# Mutational analysis of a minibinder against a Photobacterium SMI1/KNR4 family protein

The binder covers a surface made mostly of loops, with a small contribution from strands, on an SMI1/KNR4 family protein from Photobacterium (the sequence may represent one domain). Arginines and lysines lie there among glutamates and exposed hydrophobic side chains. All structures and binding outcomes described here are computed, not measured.

Target sequence: MSDINWILSRGCCDLSSIQRIEEKYNIQFPKEYVDTVLEFNGGRPNRKLFDIKNRVECVFEALLNWDESRKQNMFDWMKIIESNTIIAFGQDPFGNAICFDFSGEKENPEVVFWNHELNNFEFIANNYSNFINELY

Starting binder sequence: DEEDLEERLEQKLRKYKRRFLKEIREIRRQGGSNDEIEKIARAKFSEAKEVLREEFPGLNQKVFDYLVDDELFYVLRQVKNLP

Modelled complex:
């Protein structure tokens, strides 16, 4: 488990909102992620850099907020990506997203990077815990 | 409310970053070095910080400093990716 500190959390997140999305898409968000957003909704991590195959020092700016009234929220980003199996959970500072990819497994998704300019996805990590542990 | 102030500052910073990124792409097109662009970025964000602090006097100063400094950090990462 990583020693990530989450700061500047805001807005309301309750478990029923998360469960409603899980039921709608027939998925299960990772437990570590759910625990984090219930306590630190929209939080910014103290270690925020990660690498993908062809790009170093990518930025995990913040968790997306489960409160629809907030600017960078889960529901607006679901509309942007428009997928039943890929759901953004984090933002970078340049309009890209960090996403769960449930297309393979409904309970243990991979983590992928959505490039908004190319509209493509690149692999980041095998699961949420690995992604969090790789932040530097 | 303080959370609303945070979001308003974030929105202003996002708009400032977008405009400044256009400026640094132009500086790079004219042959500007990474060092020159970073120097300009730090000066511009220092000036913006002074102006914005007066606009957000009710926001906690550590939170204000963190948000502005984070935006500069993101810009400096982007300079490395300029052609």
């Amino acid at each position: 488990m990583s020693d990530i500190n989450w700061i500047l959390s805001r807005g309301c997140c309750d478990l029923s909102s998360i469960q409603r999305i899980e039921e709608k898409y027939n998925i299960q968000f990772p437990k570590e992620y759910v625990d984090t957003v219930l306590e630190f909704n929209g939080g910014r991590p103290n270690r925020k850099l990660f690498d993908i195959k062809n790009r170093v020092e990518c930025v995990f700016e913040a968790l997306l907020n489960w409160d629809e009234s907030r600017k960078q929220n889960m529901f607006d980003w679901m509309k942007i990506i428009e997928s039943n199996t890929i759901i953004a959970f984090g933002q970078d500072p340049f309009g890209n997203a960090i996403c769960f990819d449930f297309s393979g497994e409904k309970e243990n998704p991979e983590v992928v990077f959505w490039n908004h300019e190319l509209n493509n996805f690149e692999f980041i990590a095998n699961n949420y815990s690995n992604f969090i542990n790789e932040l530097y | 409310d303080e959370e609303d102030l945070e979001e308003r500052l974030e929105q202003k910073l996002r708009k400032y970053k977008r405009r400044f990124l256009k400026e640094i792409r132009e500086i790079r097109r004219q042959g500007g070095s990474n060092d020159e662009i970073e120097k300009i970025a730090r000066a511009k964000f220092s000036e913006a910080k002074e102006v914005l602090r007066e606009e957000f006097p009710g926001l906690n100063q550590k939170v204000f400093d963190y948000l502005v400094d984070d935006e500069l950090f993101y810009v400096l990462r982007q300079v490395k990716n300029l052609p």

The 83-residue binder engages the target through helices 1 and 3. Each mutant is built on and compared with the current lead, initially the starting design.

## p.Glu3Leu, p.Asp70Glu, p.Tyr74Ile and p.Val79Ile

Predicted binding is much weaker. In helix 3, binder Tyr74 hydrogen-bonds to target Arg44 and rests on Val59, Glu61 and Pro93. Isoleucine reaches target Phe94 but loses Arg44 and Glu61. Binder Glu70 keeps the aspartate's salt bridge to target Lys48 but not to Arg44. In helix 1, Leu3 gives up target Arg10 and Arg70, while position 79 makes no steady contact either way. The lost polar contacts may explain the decline.

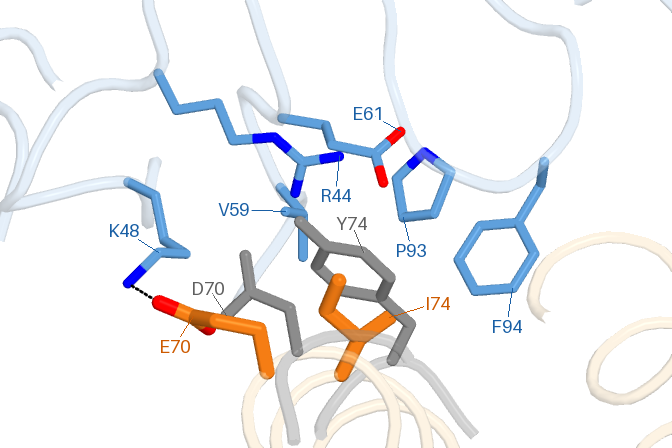
Binder p.Tyr74Ile and p.Asp70Glu near target Arg44, Lys48 and Pro93, with old side chains gray, new ones orange and target residues blue. In every panel, a dashed line is a polar contact in that particular model; some don't hold up in repeat predictions, and the text doesn't count them.

## p.Asp70Gln and p.Tyr74Phe

This mutant is inferior by the score. Binder Phe74 preserves the ring's packing but lacks the hydroxyl to bond with target Arg44. Neutral Gln70 lies against target Lys48 without forming salt bridges. Together the mutations strip polar partners from this basic patch, a plausible cost.

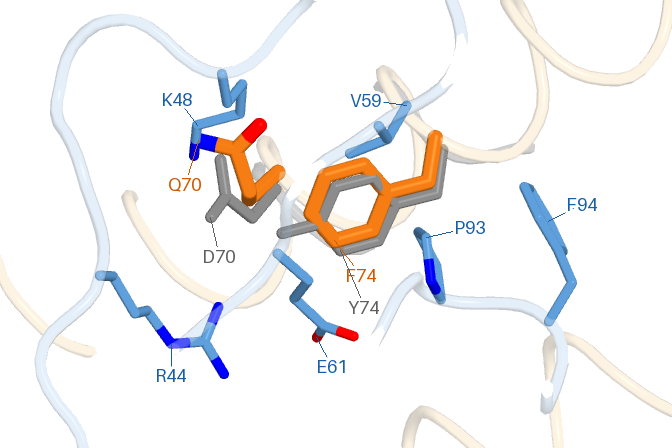
Binder p.Tyr74Phe and p.Asp70Gln beside target Arg44, Lys48 and Val59.

## p.Gln11Leu and p.Tyr74Ile

The pair is predicted to be very harmful, and no reliable bound arrangement emerges. Binder Gln11, in helix 1, normally leans on target Lys71. Both replacements remove polar groups from the interface, but their effects cannot be separated.

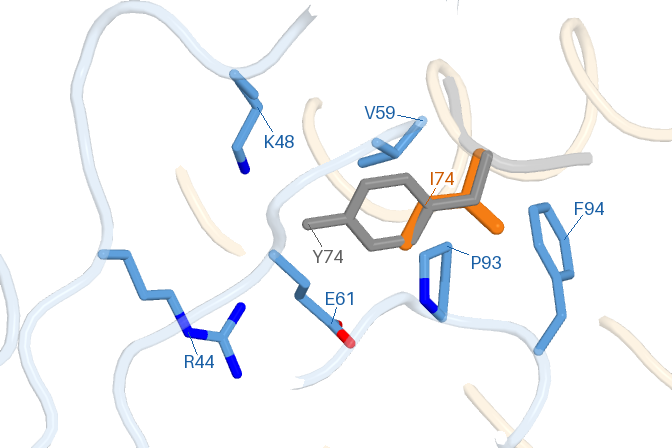
Binder p.Tyr74Ile with target Arg44, Val59, Glu61 and Pro93.

## p.Glu3Gln, p.Arg14Phe, p.Asp70Val and p.Phe73Ala

Predicted binding is far weaker, with the binder's placement uncertain. The mutations remove acids that pair with target Arg70, Arg44 and Lys48, along with the helix 3 ring that covers target Lys48 and Leu49. Binder Arg14, in helix 1, only grazes the target beforehand. Charge pairing and packing probably both suffer.

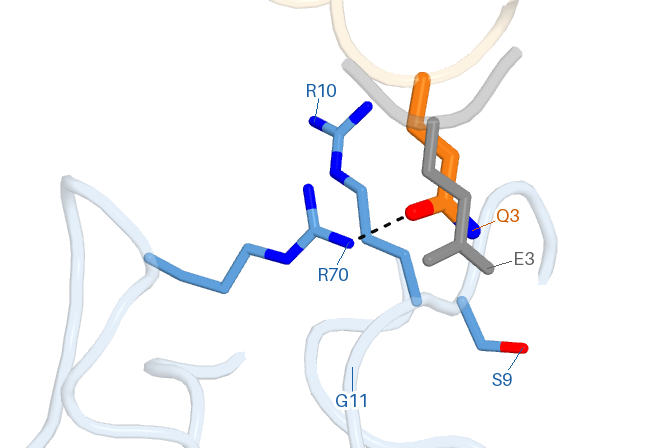
Binder p.Glu3Gln near target Arg10 and Arg70.

## p.Glu6Asp, p.Tyr66Met, p.Leu67Gly and p.Phe73Leu

The mutant is greatly inferior by the score and cannot be placed with confidence. In the current lead, helix 3 residues Tyr66 and Leu67 cover target Leu8, and Tyr66 also contacts Ile7 and Lys48. Glycine removes a packing side chain and may loosen the helix. The smaller Asp6 and Leu73 may also reach target Arg10 and Leu49 less well.

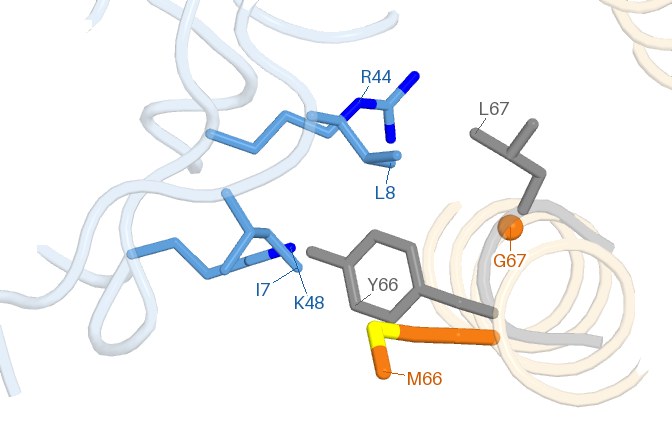
Binder p.Tyr66Met and p.Leu67Gly, overlaid on the earlier design's pose, near target Ile7 and Leu8.

## p.Tyr66Ser and p.Tyr74Phe

These mutations are predicted to be strongly harmful, leaving no dependable model of the complex. Serine is probably too small to replace binder Tyr66 over target Ile7 and Leu8. Because Phe74 appeared earlier with a milder penalty, suspicion falls on Ser66, although neither is tested alone.

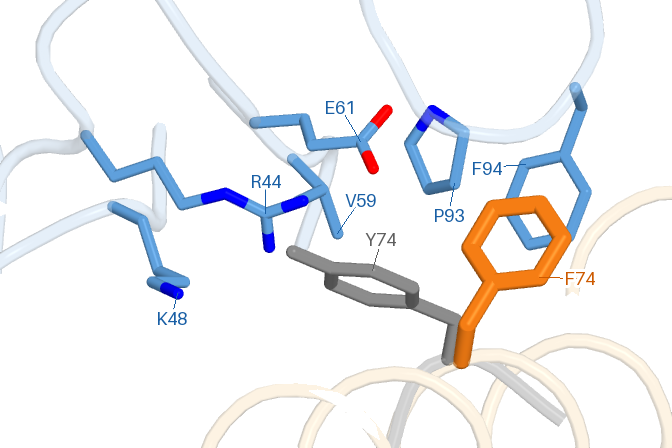
Binder p.Tyr74Phe, overlaid on the earlier design's pose, near target Arg44 and Pro93.

## p.Leu67Trp and p.Tyr74Met

Predicted binding is much weaker. Binder Trp67 retains target Leu8 and adds Arg10, while Met74 adds packing on Lys48 but loses the Arg44 hydrogen bond. Meanwhile, binder Asp4 and Glu6 lose their salt bridges to target Arg70 and Arg10. The added packing appears not to repay the polar losses.

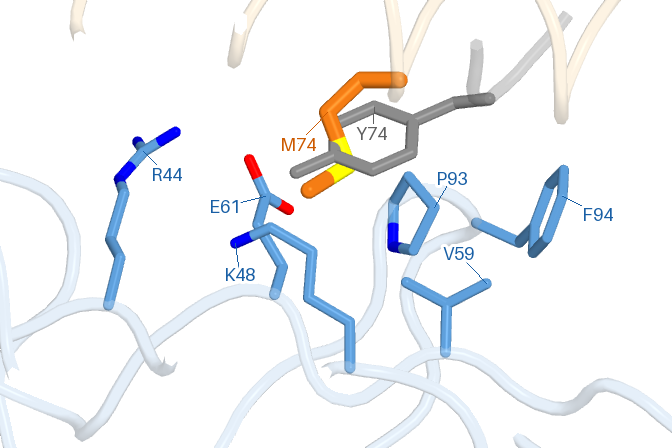
Binder p.Tyr74Met among target Lys48, Val59, Glu61 and Pro93.

## p.Glu3Leu, p.Glu6Gln, p.Arg14Lys and p.Tyr74Ile

By the score, this combination is inferior. Binder Leu3 packs against target Arg10 and Arg70 without the former salt bridge, Gln6 gives up its pairing with Arg10, and Lys14 stays peripheral. Ile74 loses target Arg44 and Val59, suggesting that a short, branched side chain fills this site poorly.

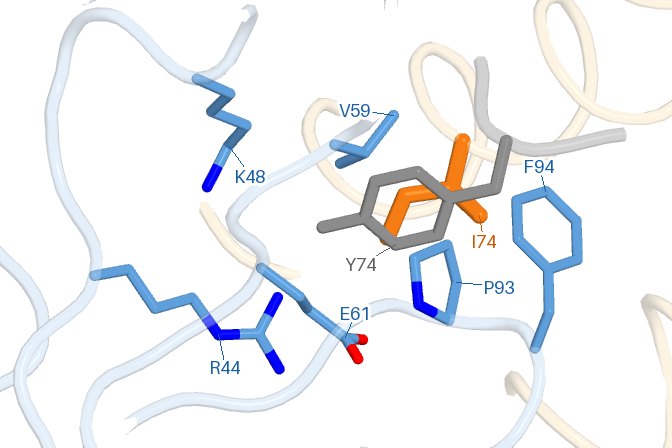
Binder p.Tyr74Ile beside target Val59, Glu61 and Pro93.

## p.Asp70Glu and p.Asn81His

Predicted binding is stronger, and this mutant becomes the current lead. Near the end of helix 3, binder Asn81 has no steady partner, whereas His81 packs on target Arg55 and hydrogen-bonds to the Val56 backbone. Glu70 keeps a salt bridge to target Lys48 but loses Arg44. The histidine's extension of the interface is a plausible, though not isolated, source of the gain.

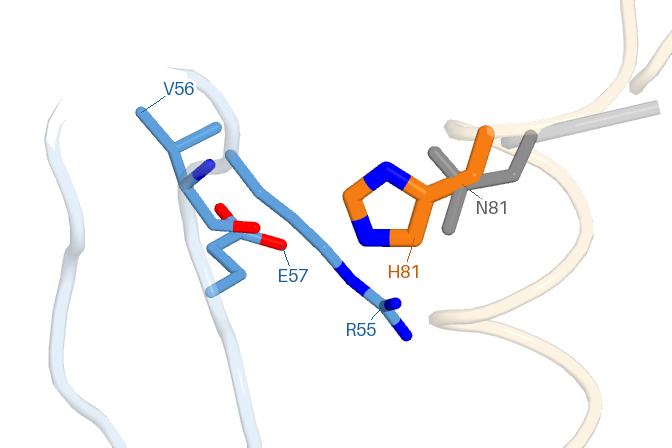
Binder p.Asn81His beside target Arg55, Val56 and Glu57.

## p.Glu3Leu and p.Lys17Arg

The pair is predicted to be harmful. In helix 1, Arg17 preserves the lysine's contacts with target Pro93 and Phe94 and adds a salt bridge to Glu61. However, Leu3 scarcely reaches target Arg10, binder Asp4 loses Arg70, and Glu7 loses its hydrogen bond to the target Lys71 backbone. Loosening at the start of the helix may outweigh the new bridge.

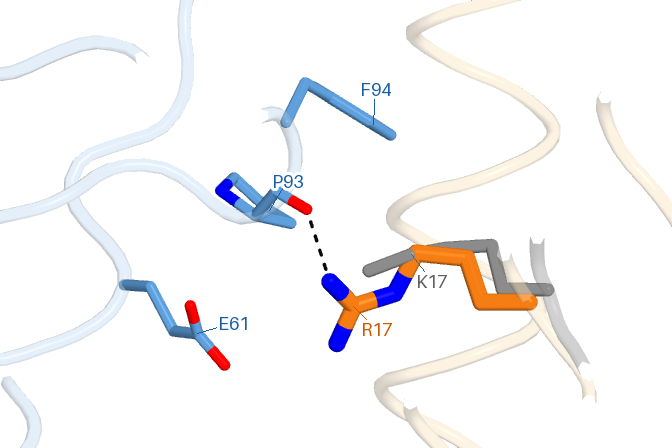
Binder p.Lys17Arg near target Glu61, Pro93 and Phe94.

## p.Glu3Asp, p.Glu10Asp, p.Glu71Lys and p.Lys80Leu

This mutant is far inferior by the score, and the binder shifts on the target. Asp3 still pairs with target Arg70, but the shorter Asp10 in helix 1 keeps Arg44 and loses Arg10. In helix 3, Lys71 trades a like-charge approach to target Glu61 for one to Arg44, and Leu80 abandons the salt bridge to Glu57. Poorer charge matching is a likely explanation.

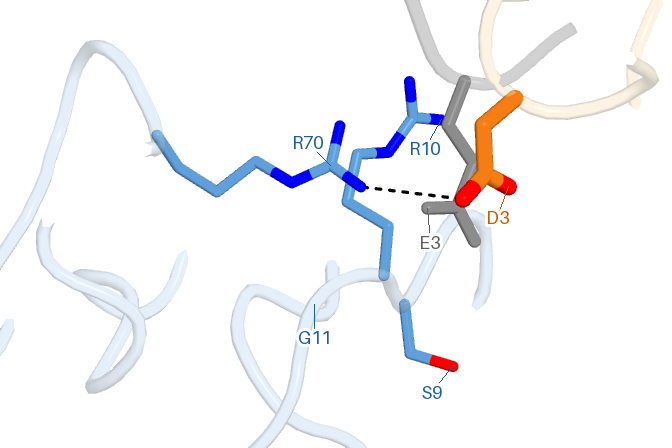
Binder p.Glu3Asp near target Arg10 and Arg70.

## p.Glu7Gln, p.Leu21Glu, p.Tyr74Ile and p.Lys80Gln

Predicted binding is far weaker, and the docking is unreliable. Neutralizing binder Glu7 and Lys80 rules out their salt bridges to target Arg70 and Glu57. Glu21 puts a charge where a helix 1 leucine meets target Phe94, and the Tyr74 ring is removed. Any of these could contribute.

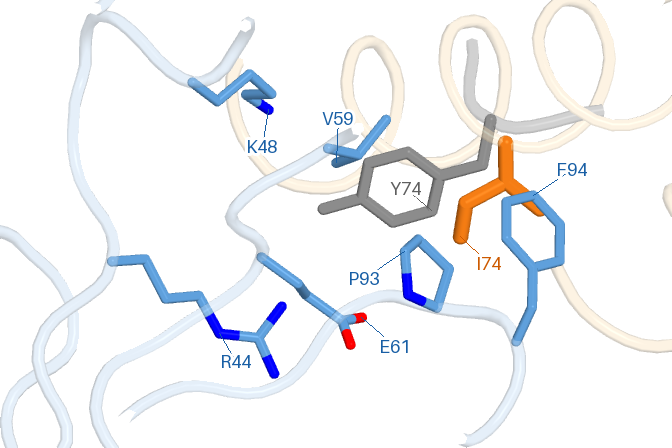
Binder p.Tyr74Ile with target Val59, Pro93 and Phe94.

## p.Glu3Leu and p.Glu6Gln

Together these are predicted to be harmless, and the current lead stays unchanged. Binder Leu3 lies against target Arg10 and Arg70, while Gln6 only brushes Leu8 and Arg10. The original salt bridges seem dispensable, perhaps because neighboring acids serve the same arginines. This hints that the earlier penalty with this pair came from Lys14 or Ile74, though the background differs.

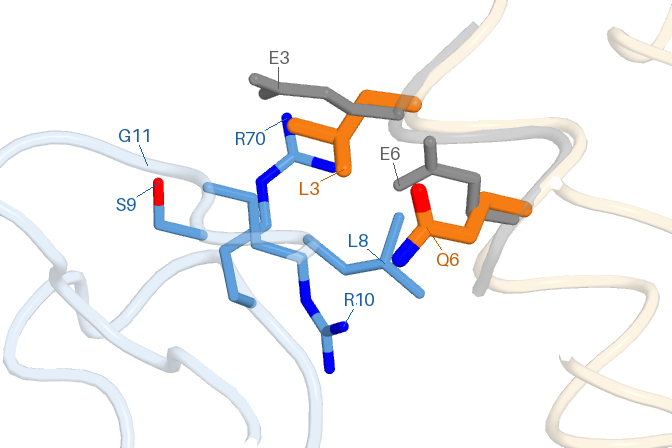
Binder p.Glu3Leu and p.Glu6Gln near target Leu8, Arg10 and Arg70.

## p.Glu6Lys, p.Leu67Asn, p.Glu70Asn and p.Glu71Gln

The set is predicted to be severely harmful, with no trustworthy binding geometry. Binder Lys6 brings positive charge to a position facing target Arg10, Asn67 replaces a hydrophobic partner of Leu8, and Asn70 cannot form a salt bridge with Lys48. Any relief of repulsion between binder Glu71 and target Glu61 appears insufficient.

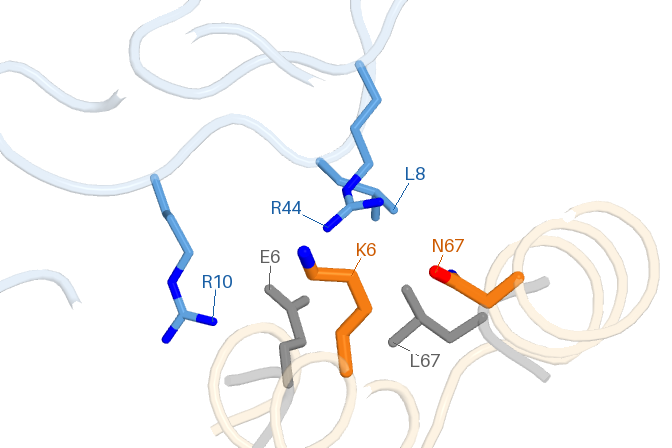
Binder p.Glu6Lys and p.Leu67Asn near target Leu8, Arg10 and Arg44.

## p.Glu3Leu, p.Gln11Glu, p.Glu26Ala and p.Arg77Val

This mutant is superior by the score and becomes the current lead. Binder Leu3 packs on target Arg10 and Arg70, Glu11 lets go of Lys71, and position 26 in helix 1 remains without a steady partner. In helix 3, Val77 forfeits the arginine's salt bridge to target Glu57, and His81 now hydrogen-bonds to Glu57 instead of Val56. Binder Glu70 and Tyr74 gain packing on target Lys48. Helix 3 may sit better, but the contacts do not single out a cause.

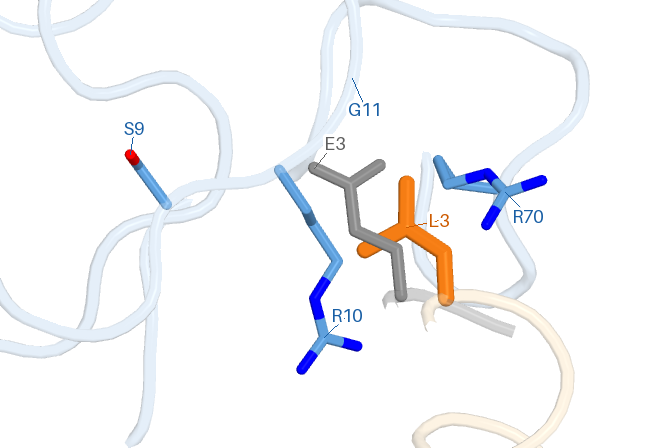
Binder p.Glu3Leu beside target Arg10 and Arg70.

## p.Glu2Gln, p.Ile37Leu, p.Phe73Ala and p.Tyr74Ile

Predicted binding is much weaker. Binder positions 2 (helix 1) and 37 (helix 2) make no steady target contact before or after mutation. Ala73 loses target Leu49, and Ile74 loses Lys48 and Val59 while picking up Phe94. Removing the adjacent aromatic rings is the likeliest cause.

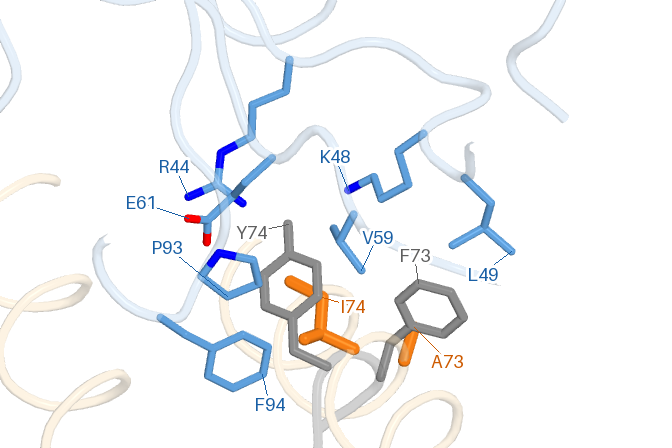
Binder p.Tyr74Ile and p.Phe73Ala near target Lys48, Leu49 and Val59.

## The final design and the target's preferences

The best design carries p.Glu3Leu, p.Gln11Glu, p.Glu26Ala, p.Asp70Glu, p.Arg77Val and p.Asn81His. Its predicted binding is far stronger than the starting design's, and its interface is modelled with confidence.

Final binder sequence: DELDLEERLEEKLRKYKRRFLKEIRAIRRQGGSNDEIEKIARAKFSEAKEVLREEFPGLNQKVFDYLVDEELFYVLVQVKHLP

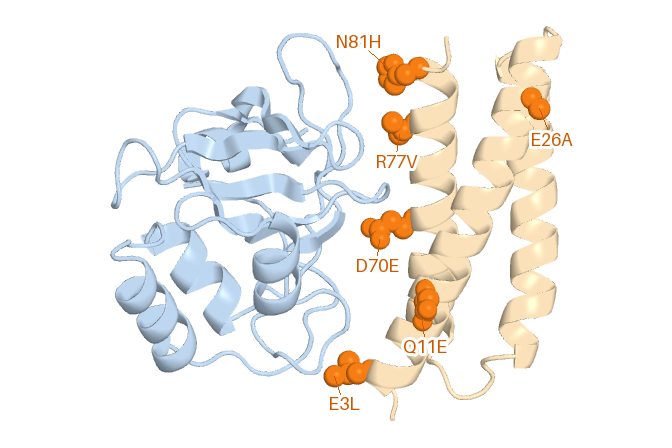
The final complex, with the target pale blue, the binder pale orange and side chains that differ from the start as orange spheres.

The predictions favor acidic side chains facing the target's basic loops. In the final model, binder Asp4 and Glu7 pair with target Arg70, Glu10 with Arg10 and Arg44, and Glu70 with Arg44 and Lys48. Position 3 accepts leucine, and position 6 tolerates glutamine alongside it. The target's acids take basic or hydrogen-bonding partners: binder Arg14 for Glu61, and Lys80 and His81 for Glu57.

The target's hydrophobic patches appear to need substantial side chains: binder Val63, Tyr66 and Leu67 over Leu8, Phe73 over Leu49, Tyr74 over Val59 and Pro93, and Leu21 against Phe94. Every mutant that replaces binder Tyr66, Leu67, Phe73 or Tyr74 scores lower, although each also carries other mutations. The predictions therefore argue against shrinking these residues, enlarging Leu67 to tryptophan, neutralizing position 70, or placing positive charge beside target Arg10 and Arg44.